Client: The target is General transcription factor IIH subunit 1, with this sequence: GISPLPVSAMASLSEEVLLVVKKVRQKKQDGTLYLMAERIAWGPEGKDRFTVSHLYADIRCQKISPDGKSKIQLQLVLHTGESTTFHFSNESTALKDREAAKELLQQLLPKFKKKANKELEEKNRYDCWLS

The starting minibinder is: QDLGEKAIIAFAAAREYGVDAMEEARRRVLREASPEERRHINAFFDRNIRNYERLQRRREAQQ

Predicted starting complex, target first:
Amino acid sequence: GISPLPVSAMASLSEEVLLVVKKVRQKKQDGTLYLMAERIAWGPEGKDRFTVSHLYADIRCQKISPDGKSKIQLQLVLHTGESTTFHFSNESTALKDREAAKELLQQLLPKFKKKANKELEEKNRYDCWLS
Amino acid sequence: QDLGEKAIIAFAAAREYGVDAMEEARRRVLREASPEERRHINAFFDRNIRNYERLQRRREAQQ
């Protein structure tokens, strides 16, 4: 049936929490990254809110920072062209954290491709593989 | 206030400390919940704690 607003809020609670990564910065704010069954979200430390939330279906591809860069980063590029960058800042685990998020996204993003997005994805395949 | 997001965040924060901590997080969030919200919050914690326990058993079996 139709998905009224209160049901949509309850639908967010139907998702499994797959991965939680602490000490992830977004726009120079410390926070936590959450990968859930259908979406990726981020919230600043000390807040009970997500300030970044994207369905996997809305994400065209991911990119990671080059080897040797001082900052260990992962970028989400949306089908709209908009992007969001996460900086994994845990001094002892940052690379491991970024790789865990990257590997899980590699499994999740293909599961949520729309028909129209599939056609666009084939056009942009090279960009995604450089990540 | 979005109590659903609070529940997800509270669960995630408790997850590294084990099931007792996750149950404490559930109780804390439930104190703020309406009767309708309680059903959804309980379903969320039940599902995610069960999944956590399943993954723990799988990890132990692979050792």
């Amino acid at each position: 049936g139709i998905s009224p607003l209160p049901v949509s809020a309850m639908a967010s609670l139907s998702e499994e929490v797959l991965l939680v990564v602490k000490k992830v910065r977004q726009k120079k704010q410390d926070g936590t990254l959450y990968l859930m069954a259908e979406r990726i979200a981020w919230g600043p430390e000390g807040k009970d809110r997500f300030t970044v939330s994207h369905l996997y279906a809305d994400i065209r591809c991911q990119k990671i920072s080059p080897d040797g860069k001082s900052k260990i980063q992962l970028q989400l590029v949306l089908h709209t062209g908009e992007s969001t960058t996460f900086h994994f800042s845990n001094e002892s685990t940052a690379l491991k954290d970024r790789e865990a998020a990257k590997e899980l996204l590699q499994q999740l993003l293909p599961k949520f491709k729309k028909k129209a997005n599939k056609e666009l994805e084939e056009k942009n395949r090279y960009d995604c593989w450089l990540s | 206030q979005d109590l659903g997001e609070k529940a997800i965040i509270a669960f995630a924060a408790a997850r590294e400390y084990g099931v007792d901590a996750m149950e404490e997080a559930r109780r804390r969030v439930l104190r703020e919940a309406s009767p309708e919200e309680r059903r959804h919050i309980n379903a969320f914690f039940d599902r995610n704690i069960r999944n956590y326990e399943r993954l723990q058993r799988r990890r132990e079996a692979q050792q």

Consultant: All structures and outcomes here are computed rather than measured, with each mutation's effect inferred from how a predictive model rates the interface.

Client: What does R15E do to the starting design?

Consultant: It ranks worse, so the starting design remains the reference, the best one yet and the base for the next mutation. Binder R15, in helix 1, only grazes target V17, L18, L19 and V20, and the glutamate brushes V20 alone. Such faint contacts explain little, though a new negative charge may be unwelcome near the target's E15 and E16.

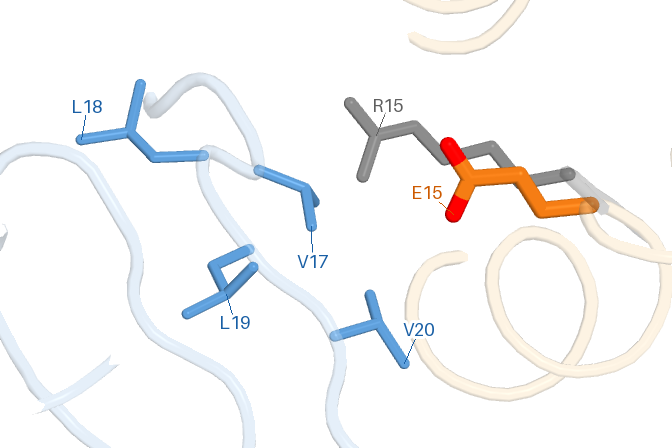
R15E beside target V17, L18, L19 and V20, with the old side chain in gray, the new one in orange and target residues in blue. Here and below, any dashes link polar atoms that lie close in one sampled model; the description keeps to bonds found in a majority of the models.

Client: How about E5M, also in helix 1?

Consultant: The modelled interface deteriorates. Binder E5 rests against F50 in a target loop and hydrogen-bonds to its backbone. Methionine lies against target R49 and F50 but loses that bond, and the salt bridge from binder K6 to target D48 goes too. Nonpolar contact appears to be a poor substitute for these polar links.

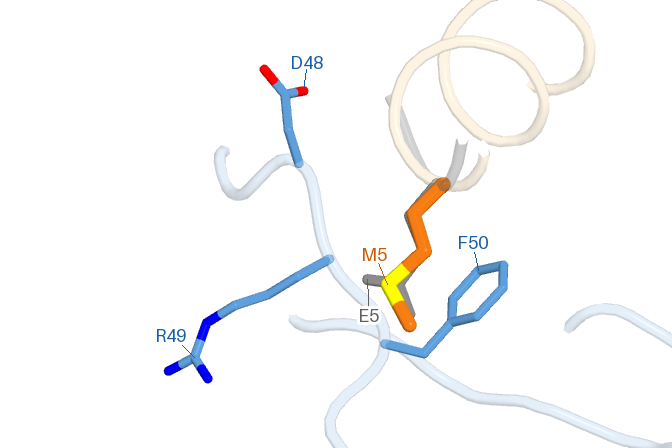
E5M with target D48, R49 and F50.

Client: And F44N, in helix 3?

Consultant: That design is predicted to bind worse. Binder F44 sits against the hydrophobic target residues L13 and V17, whereas asparagine touches target S14 and hydrogen-bonds to the backbone of E15. Elsewhere, binder I9 gains contact with target Y34 and binder H40 with L13, but binder I8 and R47 lose their links to L13, and binder N51 no longer rests on target E16. The new interactions probably cannot make up for removing a large ring from a greasy patch.

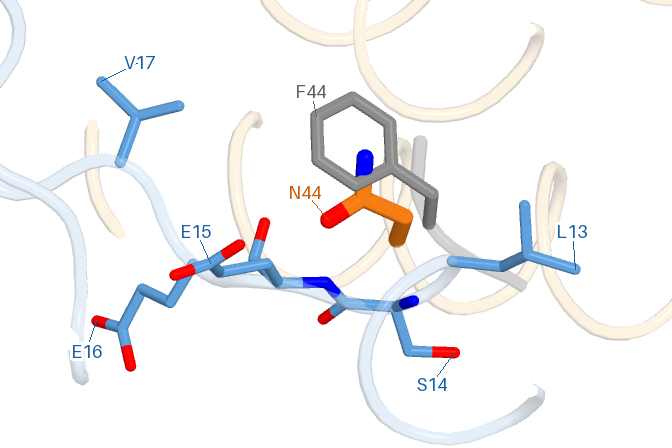
F44N with target residues L13 through V17.

Client: What happens with E5Y+I8Y?

Consultant: It ranks far worse, and the model cannot place the binder reliably. In the reference, binder I8 nestles among target S12, L13, M36 and F50, one helical turn from E5 and its backbone bond. Tyrosines may overcrowd this area, but either mutation could be responsible.

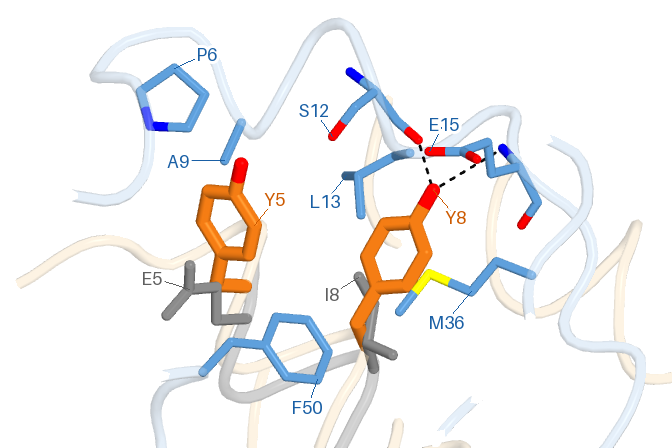
E5Y+I8Y with nearby target residues including S12, L13, M36 and F50.

Client: What if position 15 is changed with R15A?

Consultant: The ranking is essentially unchanged, and the reference stays. Alanine makes no lasting contact with the target, while binder N48 gains a hydrogen bond to the backbone of target E15. Arginine's light touch seems dispensable, which suggests that R15E suffers from what glutamate brings.

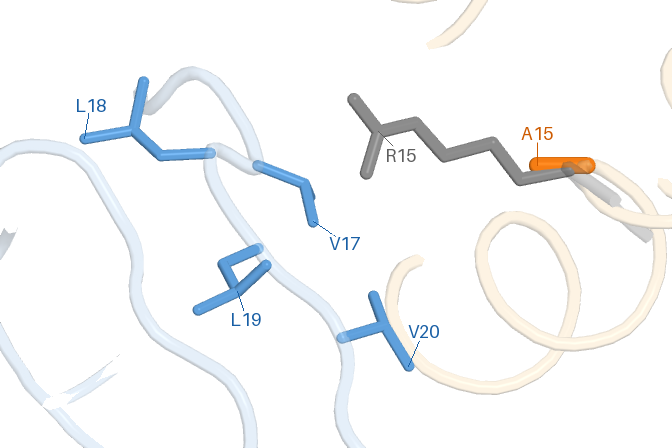
R15A beside target V17, L18, L19 and V20.

Client: How does I8T+E37A fare?

Consultant: Worse than the reference in the ranking. Of isoleucine's target partners, S12, L13, M36 and F50, the smaller and more polar threonine keeps only F50. In helix 3, binder E37 lies against target M10, and alanine gives that up for a faint brush with target L5. Binder I41 does pick up target L13. Both mutated sites lose packing, so the cost could come from either.

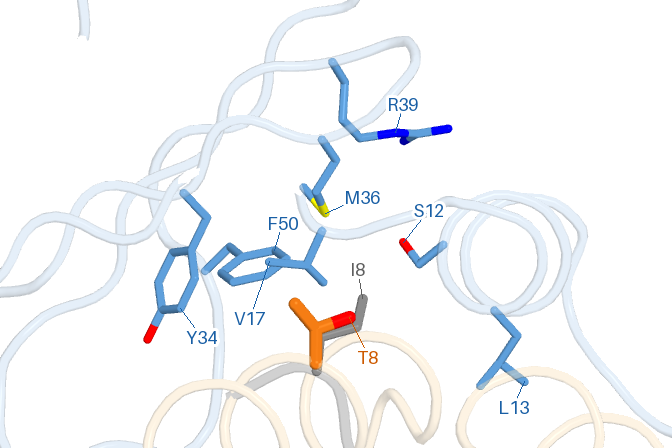
The I8T mutation with target residues including S12, L13, M36 and F50.

Client: What about E5F+H40F?

Consultant: The modelled interface deteriorates sharply. Binder F5 touches target S12 and F50 but lacks glutamate's hydrogen bond to the F50 backbone. In helix 3, F40 leans on target M10 just as histidine does. The missing bond is a plausible cause, in line with E5M, though H40F may contribute.

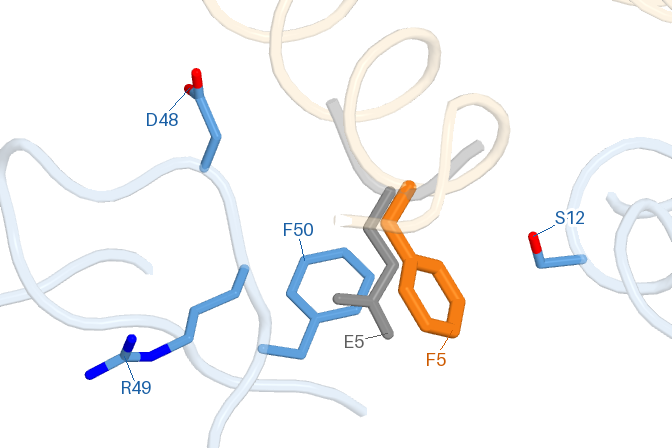
The E5F mutation with target S12, D48, R49 and F50.

Client: And K6W+R15Y?

Consultant: Predicted binding is much worse. Binder K6, in helix 1, forms a salt bridge with target D48. Tryptophan still touches D48 and hydrogen-bonds to it, but has no charge to pair with it. Binder Y15 finds no stable partner, and binder N51 stops resting on target E16. Losing the charge pair may matter, but its effect cannot be separated from that of the tyrosine.

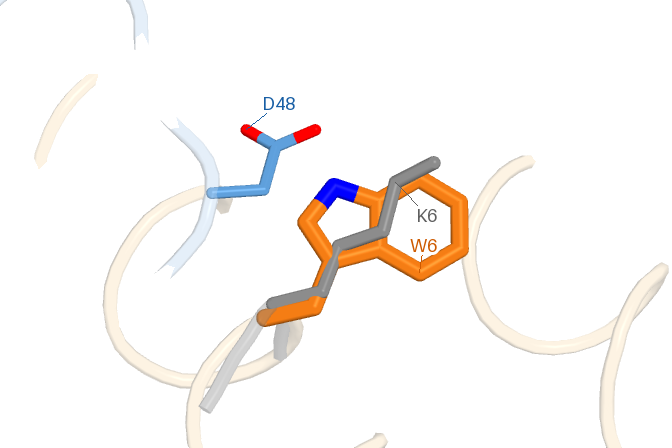
The K6W mutation beside target D48.

Client: Does D2H change anything?

Consultant: It ranks about level with the reference and is not kept. Binder position 2 lies in a loop ahead of helix 1, where aspartate and histidine alike only skim target D48. It seems too peripheral for this swap to register.

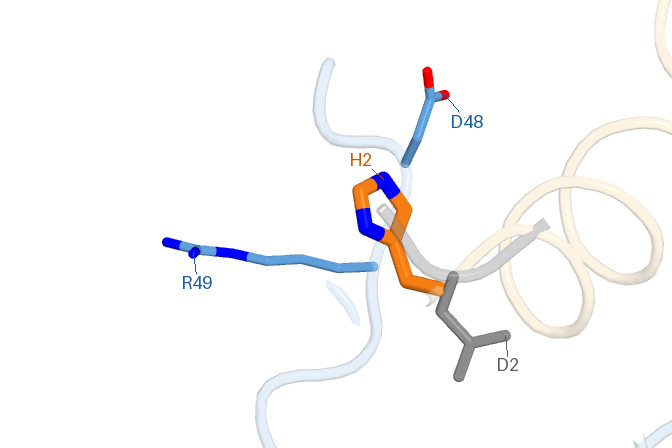
D2H near target D48 and R49.

Client: What is the result of F11Y+E16W?

Consultant: This pair ranks worse. Both mutations are in helix 1. Binder Y11 keeps phenylalanine's contact with target V17. Binder E16 forms a salt bridge with K22 on a target strand, and tryptophan merely lies against that lysine. The lost charge pairing is the more visible change, although the added hydroxyl at position 11 could also carry a cost.

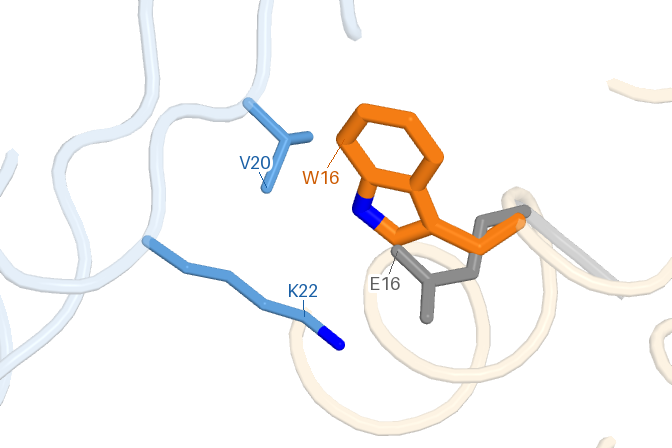
The E16W mutation with target V20 and K22.

Client: How about F11E+R47Y?

Consultant: It ranks far worse, with no trustworthy binding arrangement to inspect. In the reference, binder F11 covers target V17, while binder R47 in helix 3 touches target S14 and hydrogen-bonds to the L13 backbone. A carboxylate is chemically a poor partner for valine, but the tyrosine may share the blame.

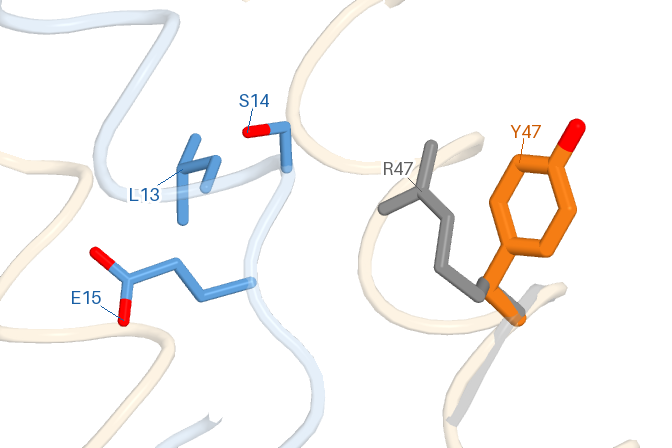
The R47Y mutation near target L13, S14 and E15, with the variant overlaid on the reference's pose.

Client: And E5D+I8S?

Consultant: Again the design is predicted to bind far worse, and its position on the target is uncertain. Aspartate keeps the charge of binder E5 but may be too short to reach the target F50 backbone. Serine removes most of the nonpolar bulk that binder I8 sets against target L13, M36 and F50. Either loss could unsettle helix 1.

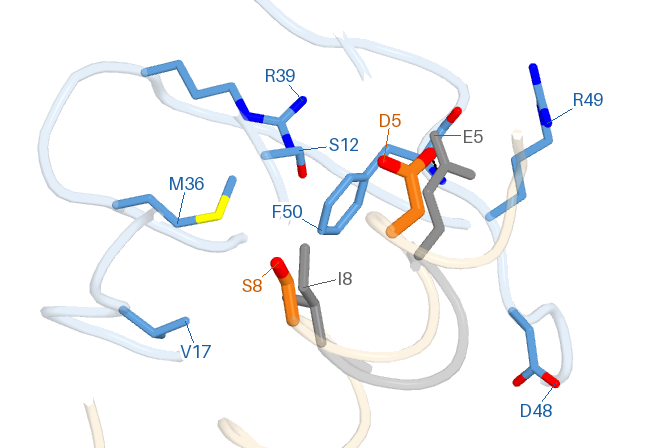
E5D+I8S with target residues including S12, M36, R49 and F50.

Client: What does R15M+R47S do?

Consultant: The modelled interface improves, and this design becomes the reference. Binder M15 only brushes target V17 and V20. Binder S47 has no persistent contact, giving up arginine's hydrogen bond to the target L13 backbone and its contact with S14. Meanwhile, binder I9 gains packing against target Y34. That might reflect a better seating of helix 1, but the contacts do not clearly explain the gain, and neither mutation can be credited alone.

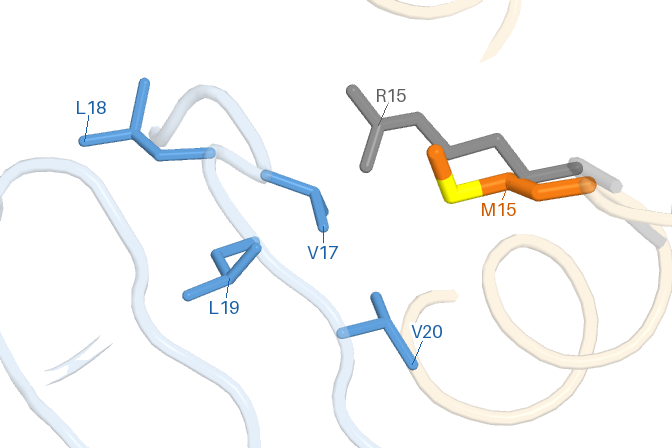
The R15M mutation beside target V17, L18, L19 and V20.

Client: On that new reference, what does N48D do?

Consultant: It ranks far worse, and the model no longer settles on a dependable complex. Binder N48, in helix 3, hydrogen-bonds to the backbone of target E15 and V17. Aspartate is nearly the same shape, but it cannot donate a hydrogen bond as the amide does, and it brings negative charge close to target E15 and E16. Both differences probably count against it.

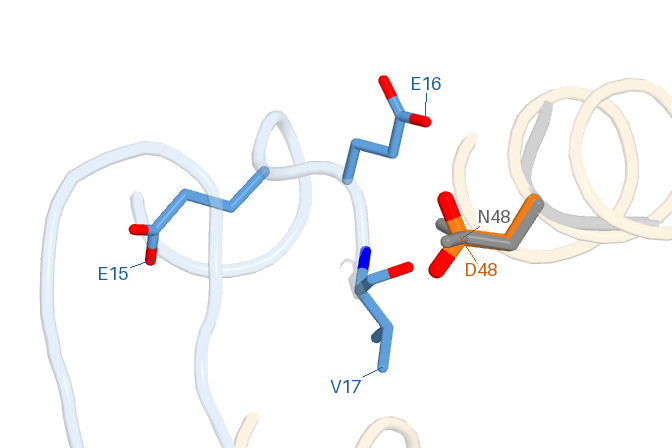
N48D near target E15, E16 and V17, with the variant overlaid on the reference's pose.

Client: What about L55K, further along helix 3?

Consultant: Predicted binding is better, so L55K joins R15M+R47S in the reference. Binder L55 has no consistent contact with the target, whereas lysine forms a salt bridge with target E16. A long, positive side chain appears to put an idle position to use against this acidic loop.

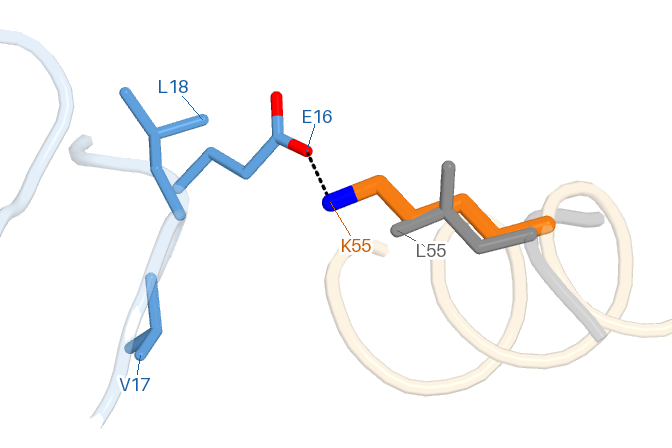
L55K with target E16, V17 and L18.

Client: How does I8L+E16W compare?

Consultant: The modelled interface deteriorates badly, leaving the binder's placement in doubt. Leucine is as hydrophobic as binder I8 but branches differently, so it may fit less well among target S12, L13, M36 and F50. Tryptophan cannot reproduce the salt bridge from binder E16 to target K22. E16W also appears in the earlier F11Y+E16W design, which ranks worse, so this is no clean test of leucine.

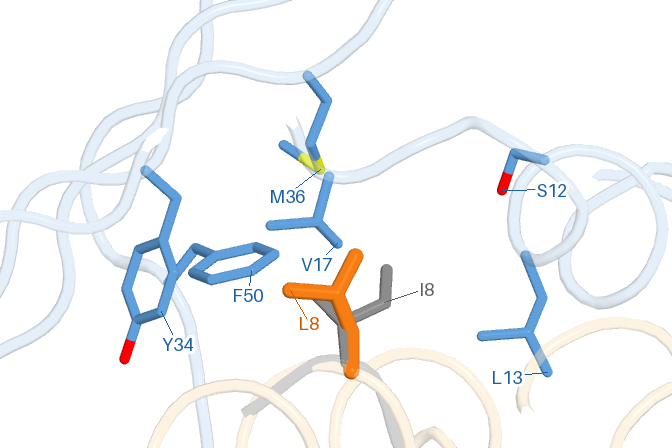
The I8L mutation with target residues including S12, L13, M36 and F50.

Client: And E5K?

Consultant: It ranks far below the reference. Binder K5 still lies against target F50, but the backbone hydrogen bond is gone. The reversed charge may also sit badly near target R49. As with methionine, contact with F50 does not seem to be enough.

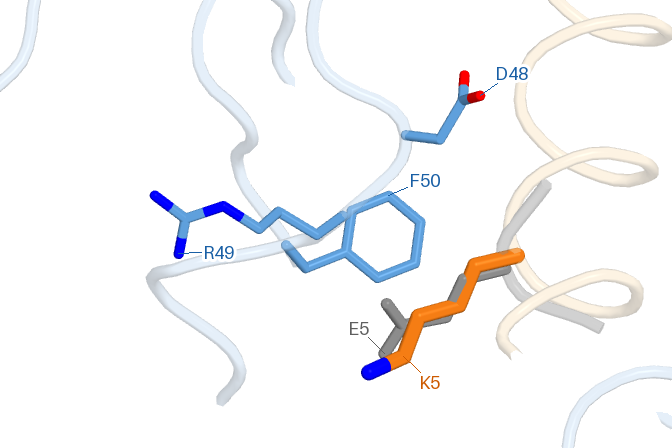
E5K with target D48, R49 and F50.

Client: What happens with K55Y?

Consultant: The design is predicted to bind worse, so the lysine stays. Binder Y55 loses the salt bridge to target E16 and finds no steady contact in its place. Since leucine is also idle here, the charge pair is the likely source of lysine's advantage.

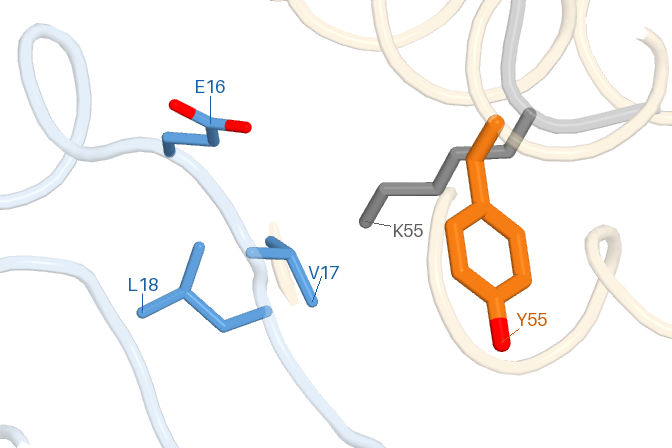
K55Y with target E16, V17 and L18.

Client: How about E5W?

Consultant: That ranks far worse. Binder W5 spreads across target A9, R49 and F50, yet lacks glutamate's hydrogen bond to the F50 backbone. Methionine, lysine and tryptophan all touch F50, lose the bond and rank worse, which points to that specific polar link mattering more than extra surface.

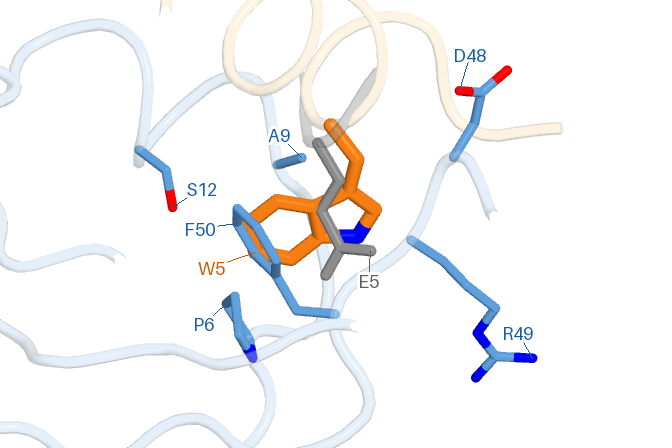
E5W with target residues including A9, R49 and F50.

Client: Which design comes out best overall?

Consultant: The one carrying R15M+R47S+L55K. It ranks far better than the starting design, and its interface is predicted with confidence. Its sequence is: QDLGEKAIIAFAAAMEYGVDAMEEARRRVLREASPEERRHINAFFDSNIRNYERKQRRREAQQ

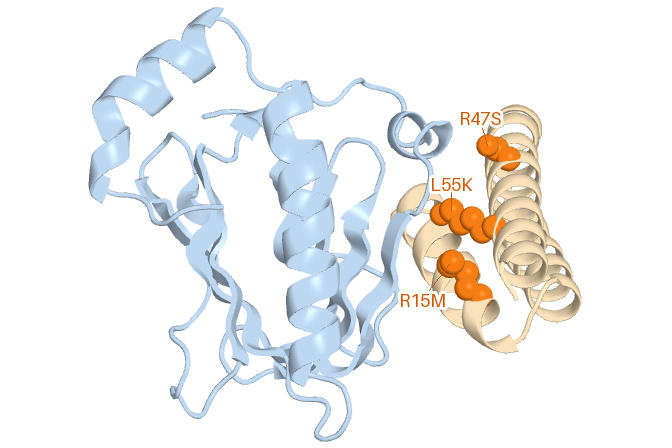
The final complex, with the target in pale blue, the binder in pale orange and the side chains changed by R15M+R47S+L55K as orange spheres.

Client: So what does this target want from a binder?

Consultant: The predictions favor hydrophobic packing bordered by well-matched polar groups. On binder helix 1, I8 sits among target S12, L13, M36 and F50, I9 meets Y34 and the D48 to F50 loop, F11 covers V17, and A12 lies against V20 and Y34. On helix 3, F44 covers target L13 and V17, while E37 and H40 rest on M10. Of these, only F44 is mutated on its own, so the case for keeping the others rests on contacts or paired mutations.

The clearest polar preferences are glutamate at binder position 5 for the target F50 backbone, asparagine at 48 for the V17 backbone, and lysine at 55 for target E16. Paired mutations also suggest keeping binder E16 opposite target K22 and binder K6 beside target D48, although that last salt bridge is not seen in the final model. Binder positions 2 and 15 allow some change, and M15 with S47 is favored as a pair.

The predictions argue against acidic side chains at binder positions 15 and 48, small polar residues at 44 and probably 8, and trading the hydrogen bond at 5 or the salt bridge at 55 for a bulkier side chain.